# Mutating a minibinder against a Providencia WG repeat protein

The starting design was a 92-residue minibinder against a WG repeat-containing protein from Providencia.

Target: MMIRYVAGLMSLGLMSFLSTAQNLEQQFSLWVENKKDKIECFEPQSSFKYCLGERPNSGLAVFDQKGQEVYQLYYFDNWPDEAQDGVYRIRKENKIGFADAISGEVVIDAIYDCAYPFEAGKAKVGIGCETQTDGEHSWWVGGNWTTITR

Starting binder: MRPMITREQREELIRKLLRRIPVEKLELLASLPGAPLVGDPNLPPDVREVLAEIEEEIRKQAREAGYEPLSIDEVNLAILTAVDFIRDLQKQ

A model of the two together, with the target as the first chain:
Amino acid sequence: MMIRYVAGLMSLGLMSFLSTAQNLEQQFSLWVENKKDKIECFEPQSSFKYCLGERPNSGLAVFDQKGQEVYQLYYFDNWPDEAQDGVYRIRKENKIGFADAISGEVVIDAIYDCAYPFEAGKAKVGIGCETQTDGEHSWWVGGNWTTITR
Amino acid sequence: MRPMITREQREELIRKLLRRIPVEKLELLASLPGAPLVGDPNLPPDVREVLAEIEEEIRKQAREAGYEPLSIDEVNLAILTAVDFIRDLQKQ
Repeated sequence: MMIRYVAGLMSLGLMSFLSTAQNLEQQFSLWVENKKDKIECFEPQSSFKYCLGERPNSGLAVFDQKGQEVYQLYYFDNWPDEAQDGVYRIRKENKIGFADAISGEVVIDAIYDCAYPFEAGKAKVGIGCETQTDGEHSWWVGGNWTTITR
Repeated sequence: MRPMITREQREELIRKLLRRIPVEKLELLASLPGAPLVGDPNLPPDVREVLAEIEEEIRKQAREAGYEPLSIDEVNLAILTAVDFIRDLQKQ
């Protein structure tokens, strides 16, 4: 068992990290059984407000405790958006907003047609813009753009 | 266009993963503040290497089980499930 994970070793009475693969596998099976009647989604960390799961057709989204989709993760180059300045882009009803990376809460409502990630506390966002592509690259054209700050 | 693997199929892949990889690699991922996803270029190189190793093992197990090649979302859901399990263990 990793010594960095357990200060005081087995003296904690709860070796938080089990020492054999078979014991971990058995604990996983019990953990799964305890969750079999829950919505199929996962919390990436304890502070996250929603469950992270898959949409029926593809892509990651978040769901409330009733199983209703709250928003989708924004995808760039087939990757879910990365957090920048503590927020990541989301998509809801074909609009772009931003959510807090720790809590998953929406901090900027999905009202934009186009949105760049935050950089140094600012993000360029647009309304009425359109995506253009040449088959390999995509970019936004047109619309009314502004900078938002947080 | 095939249906995604079932929840039970994903759980079986994770059981096999837990037999094959050092738990320390999942514990590294569980220590991160966010959702560690395969291919995220902004993760540290050592985290990206661990994710790639885990992805390779998941895909190997899926092939051995006779599944069609998994999508990246199927791989990431398996990883997120395993990480969620490890995080819950760490709270005990």

Binder helices 1 and 4 lay against the target's F28 and W31, with salt bridges nearby, including binder R10 to target E40 and E54. All structures and binding outcomes here were predicted, not measured.

Each mutant was built on the baseline, the best design so far. Mutated residues are the binder's, and their contact partners are the target's.

## R15->Q, T81->I, R87->Q

R15 (helix 1) touched E25 and F28 and hydrogen-bonded to S29. In helix 4, T81 met F28 and W31, while R87 had no regular partner. With these mutations, the binder was predicted to bind worse. No reliable pose emerged, leaving the cause open.

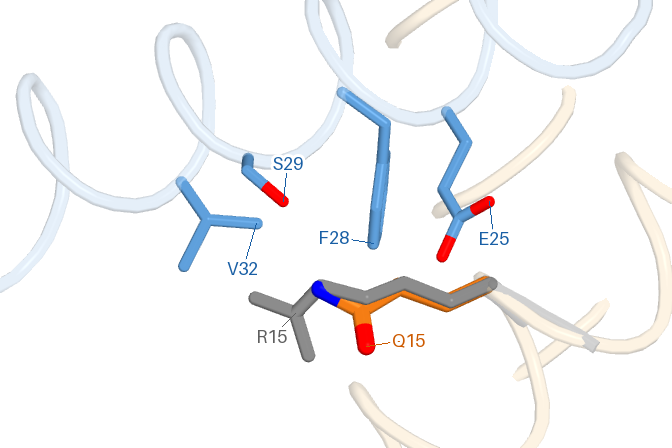
R15->Q on the baseline pose near target E25, F28 and S29, with the old side chain gray, the new orange and the target blue. Each close-up shows one of several predicted models, with close polar atoms joined by dashes; the discussion ignores those that don't recur across predictions.

## I5->R, T6->S

Neither N-terminal loop residue had a consistent contact. Predicted affinity improved greatly, making this the baseline. In a shifted pose, R5 paired backbones with S58, lay against Y75 and hydrogen-bonded to N78, while S6 only grazed the target. Arginine's long, polar side chain may have anchored the tail, though neither mutation was tested alone.

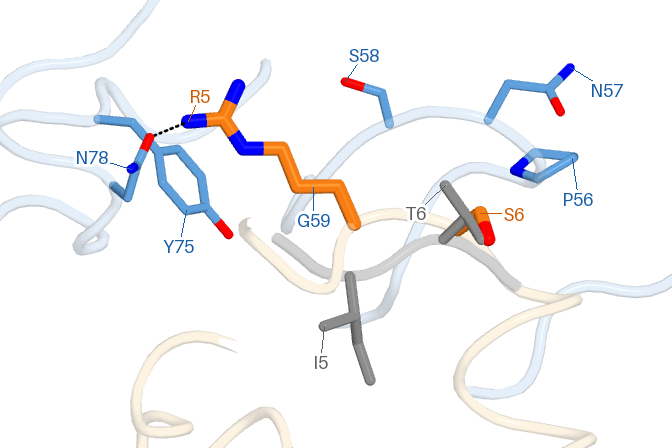
I5->R and T6->S near target S58, Y75 and N78, with the old binder overlaid on the new pose.

## E11->S, L18->V, F85->W

All three touched F28; E11 also reached V32, and F85 met L24, Q27 and W31. This mutant lost much of its predicted affinity and had no dependable pose. Shrinking two side chains while enlarging another may have spoiled the fit around F28.

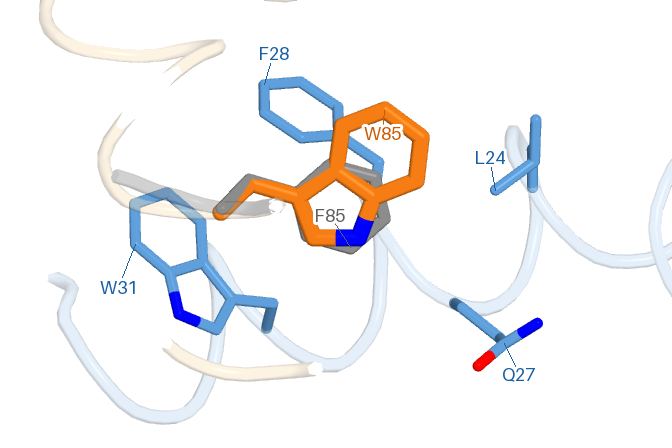
F85->W on the baseline pose near target L24, Q27, F28 and W31.

## R5->L, D73->S

R5 held S58, Y75 and N78, while D73 (helix 4) lay against F42 and L52. The pair made the modelled binder far less sticky. The pose moved, L5 found no lasting partner, and S73 touched Y75 instead. Losing arginine's tail anchor plausibly contributed.

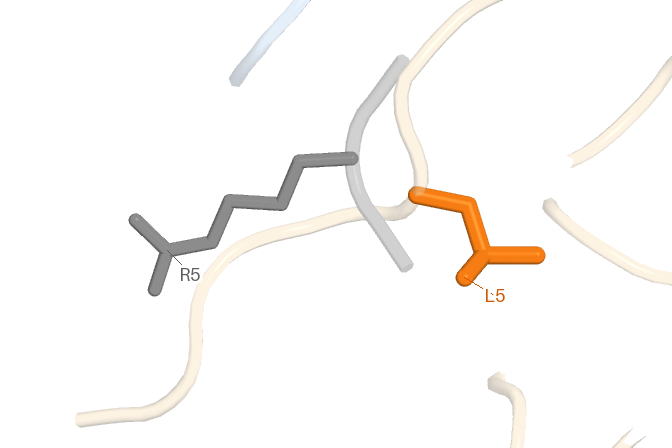
R5->L, with the old binder overlaid on the new pose and no target residue close enough to draw.

## R5->K, L70->D, L77->V

R5 tethered the tail, loop residue L70 brushed W79, and L77 (helix 4) rested on F42, G53 and E54. Modelling suggested much looser binding, without a trustworthy pose. Keeping position 5 positive was not enough in this combination, and valine may have been too short at 77.

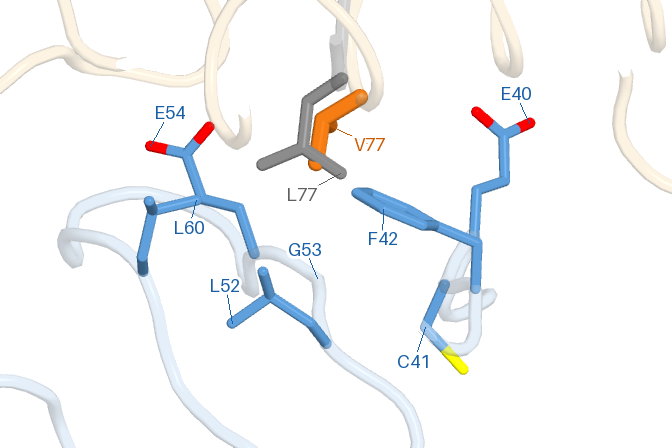
L77->V near target F42, L52, G53 and E54.

## A35->V, D73->F, F85->R

Loop residue A35 grazed F42, D73 touched F42 and L52, and F85 sat among L24, Q27, F28 and W31. These mutations strongly disfavored predicted binding, and no convincing pose formed. Putting a charge into F85's largely nonpolar site was one plausible cost.

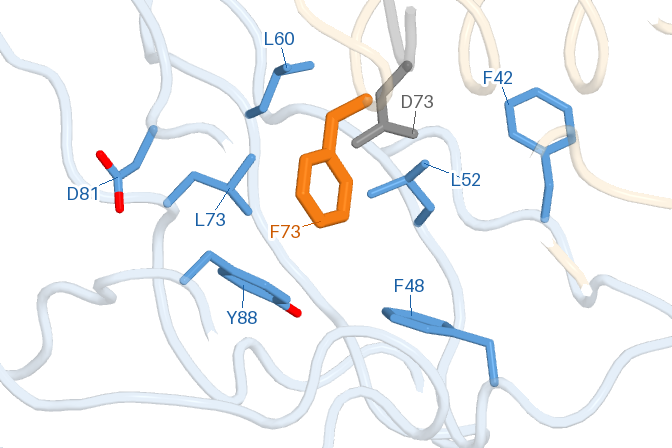
D73->F near target F42, F48, L52 and Y88.

## I72->L, D73->L, D84->N

In helix 4, I72 had no stable contact, D73 met F42 and L52, and D84 touched W31 close to the like-charged E40. With these changes, the binder was expected to bind far better, and it became the baseline.

The pose shifted. Binder L73 nestled among target F48, L52, L73 and Y88, N84 kept W31 and hydrogen-bonded to E40, and L72's backbone bonded to E82. Binder M1 also gained D77, N78 and E136. Leucine likely suited the greasy pocket better than a carboxylate, while the neutral amide relieved repulsion from E40, but their shares of the gain were unresolved.

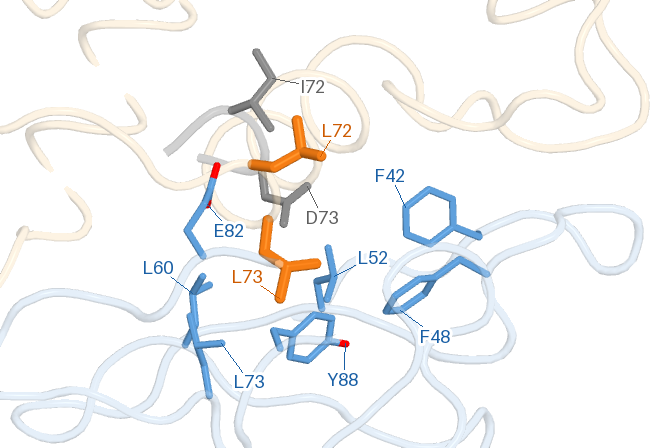
D73->L and I72->L near target F48, L52, L73, E82 and Y88.

## E11->Q, E74->Q, T81->E

E11 touched V32, E74 (helix 4) touched L60, and T81 met F28, W31 and E40. Computed affinity fell below the baseline. Q11 added F28 and Q74 moved to P80. E81 gained a salt bridge to K35 but sat near E40, so repulsion may have outweighed the new pairing.

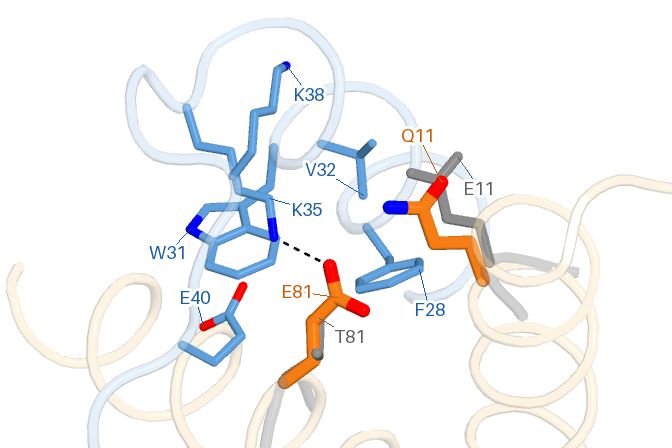
T81->E and E11->Q near target F28, W31, V32, K35 and E40.

## L77->E, L80->K

In helix 4, L77 covered E40, L52, G53 and E54, and L80 covered E40, C41 and F42. The mutant lost a great deal of predicted affinity and lacked a reliable pose. Burying charges here was probably costly, especially a glutamate beside E40 and E54.

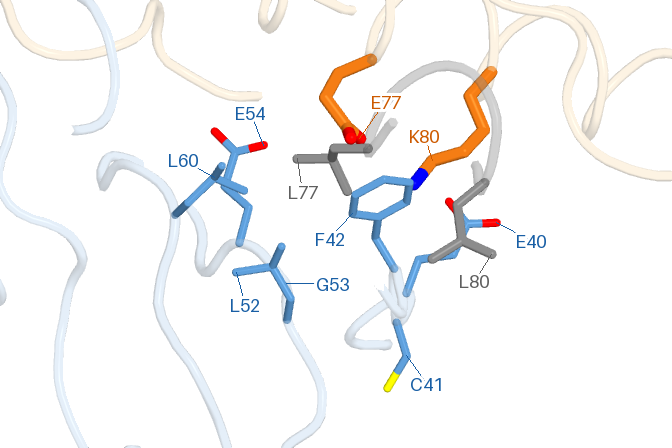
L77->E and L80->K near target E40, F42, L52 and E54.

## R2->N, P33->L, P36->I

In the loops, R2 made backbone hydrogen bonds with D77 and N78 and lay against W79, P33 touched Q45, and P36 skimmed F42. The changes left the modelled binder much less sticky. In an altered pose, N2 only brushed N78, L33 lost contact and I36 grazed P44. The tail apparently loosened, and removing prolines may have relaxed the loop.

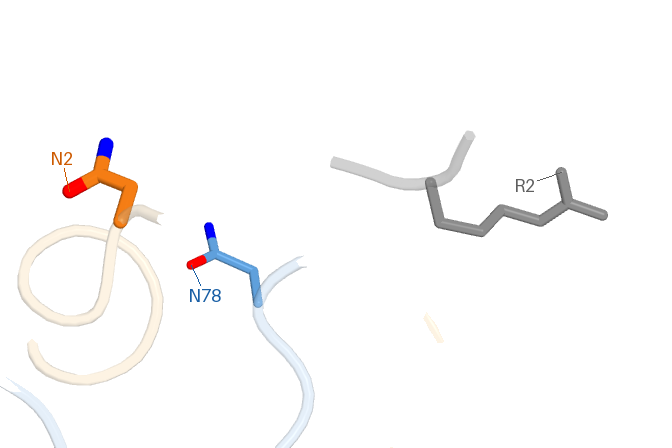
R2->N near target N78, with the old binder overlaid on the new pose.

## M4->L, A35->R, L73->M

M4, in the tail, touched S58, Y75 and N78. A35 met F42 and bonded through its backbone to S46, and binder L73 filled its pocket. The model pointed to much looser binding. R35 gained a salt bridge to E43, but L4 and binder M1 came away, and M73 traded F48 and Y88 for L60. The bridge apparently could not offset the lost packing.

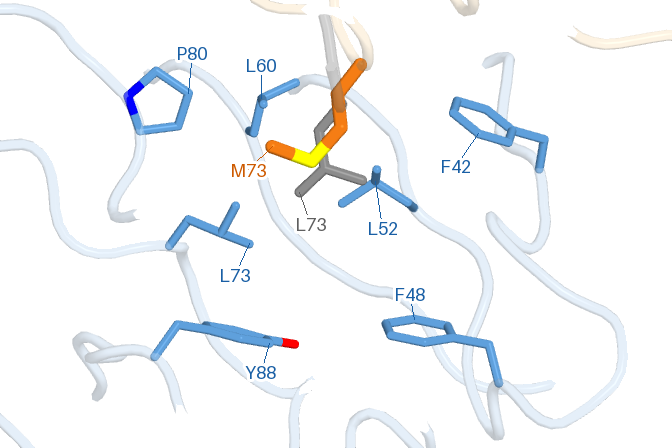
L73->M near target F48, L52, L60, L73 and Y88.

## R7->Q, A35->S, D40->P

R7 (helix 1) touched K38, A35 met F42 and S46, and loop residue D40 hydrogen-bonded to S47. Together, the mutations heavily disfavored computed binding. The pose changed, Q7 and P40 had no regular partners, and S35 only skimmed F42 and L52. Proline could not supply aspartate's side-chain hydrogen bonding, which may have unsettled the loop.

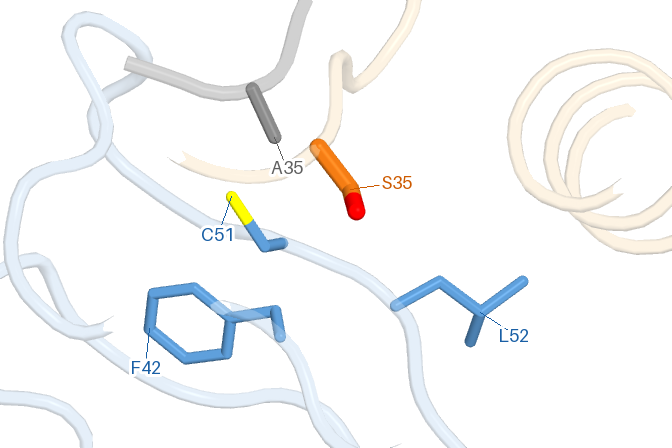
A35->S near target F42, C51 and L52, with the old binder overlaid on the new pose.

## M4->L, L72->I, T81->V

M4 lay against S58, Y75 and N78, L72's backbone bonded to E82, and T81 touched F28, W31 and E40. With these swaps, binding was predicted to be far worse. I72 and V81 kept the same partners, but L4 and binder M1 again detached. Methionine's flexible reach may have mattered at 4, though M4->L was never isolated.

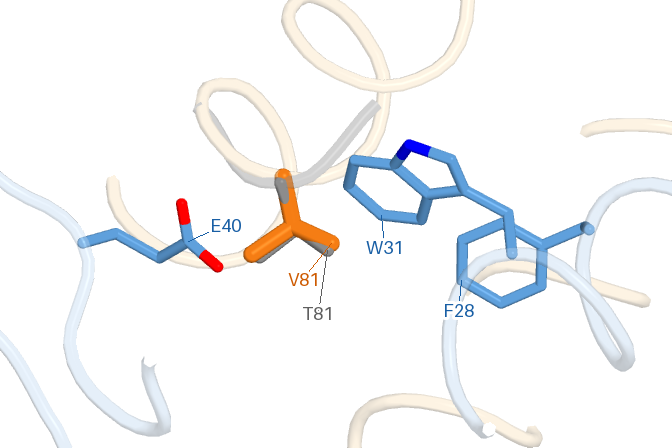
T81->V near target F28, W31 and E40.

## R10->N, R15->N, R19->Y

Along helix 1, R10 and R19 formed salt bridges to E54 and E25 respectively, while R15 touched F28 and bonded to S29. Expected affinity diminished. N10 still hydrogen-bonded to E54, N15 touched E25 and F28 but lost S29, and Y19 only brushed E25. Neutral replacements probably sacrificed attraction to these acids.

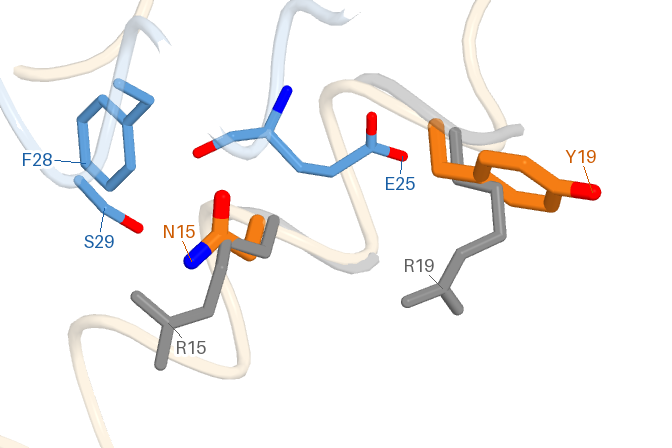
R15->N and R19->Y near target E25, F28 and S29.

## I14->F, N84->I

I14 (helix 1) touched F28, and N84 met W31 and hydrogen-bonded to E40. This mutant lost substantial predicted affinity. F14 kept F28, and I84 touched W31 and E40 without the hydrogen bond. Leaving that carboxylate against a nonpolar side chain was a likely penalty.

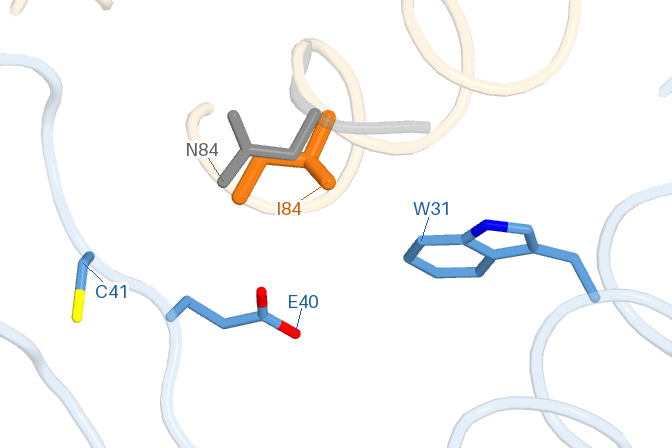
N84->I near target W31, E40 and C41.

## L18->F, L73->R, N84->D

L18 (helix 1) touched F28, binder L73 occupied its pocket, and N84 bonded to E40. The changes rendered the modelled binder far less sticky. In a shifted pose, F18 added L24. R73 kept target L73 and bonded to D81's backbone but lost F48, L52 and Y88, while D84 again faced E40. Poorer pocket packing and renewed repulsion probably both hurt.

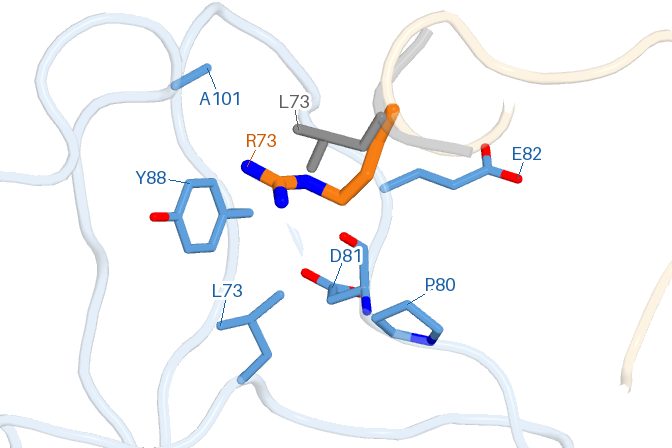
L73->R near target L73, D81 and Y88, with the old binder overlaid on the new pose.

## The best design and what the target wants

The best design carried I5->R, T6->S, I72->L, D73->L and D84->N. It was predicted to bind far better than the start, with a confidently modelled interface.

Final binder: MRPMRSREQREELIRKLLRRIPVEKLELLASLPGAPLVGDPNLPPDVREVLAEIEEEIRKQAREAGYEPLSLLEVNLAILTAVNFIRDLQKQ

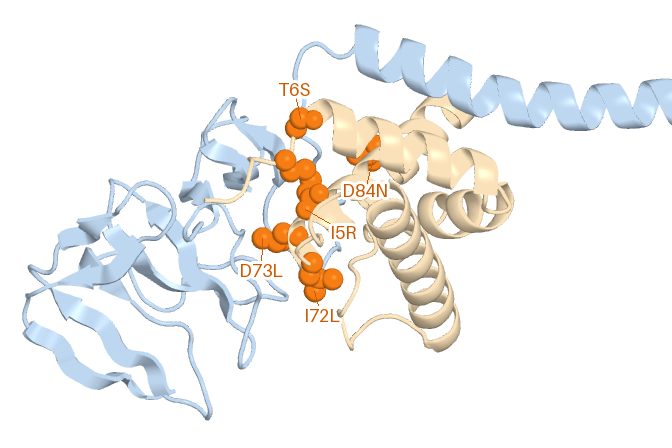
The whole final complex, with the target pale blue, the binder pale orange and changed side chains as orange spheres.

Every mutant combined mutations, so these preferences are inferences. The predictions favor leucine at binder 73, in the pocket of target F48, L52, L73 and Y88; serine, phenylalanine, methionine and arginine there all appeared in losing mutants. They also favor leucines at 77 and 80, I14, L18 and F85 around target F28, and uncharged polar T81 and N84 beside target E40.

At the edges, they favor arginines at 10 and 19 facing target E54 and E25, and R15 bonding to target S29. Binder M1, R2 and M4 held the tail around target N78, although R5 no longer made a steady contact in the final pose. The predictions argue against acids beside target E40, charges in the nonpolar contacts, and even conservative swaps that dislodge the tail.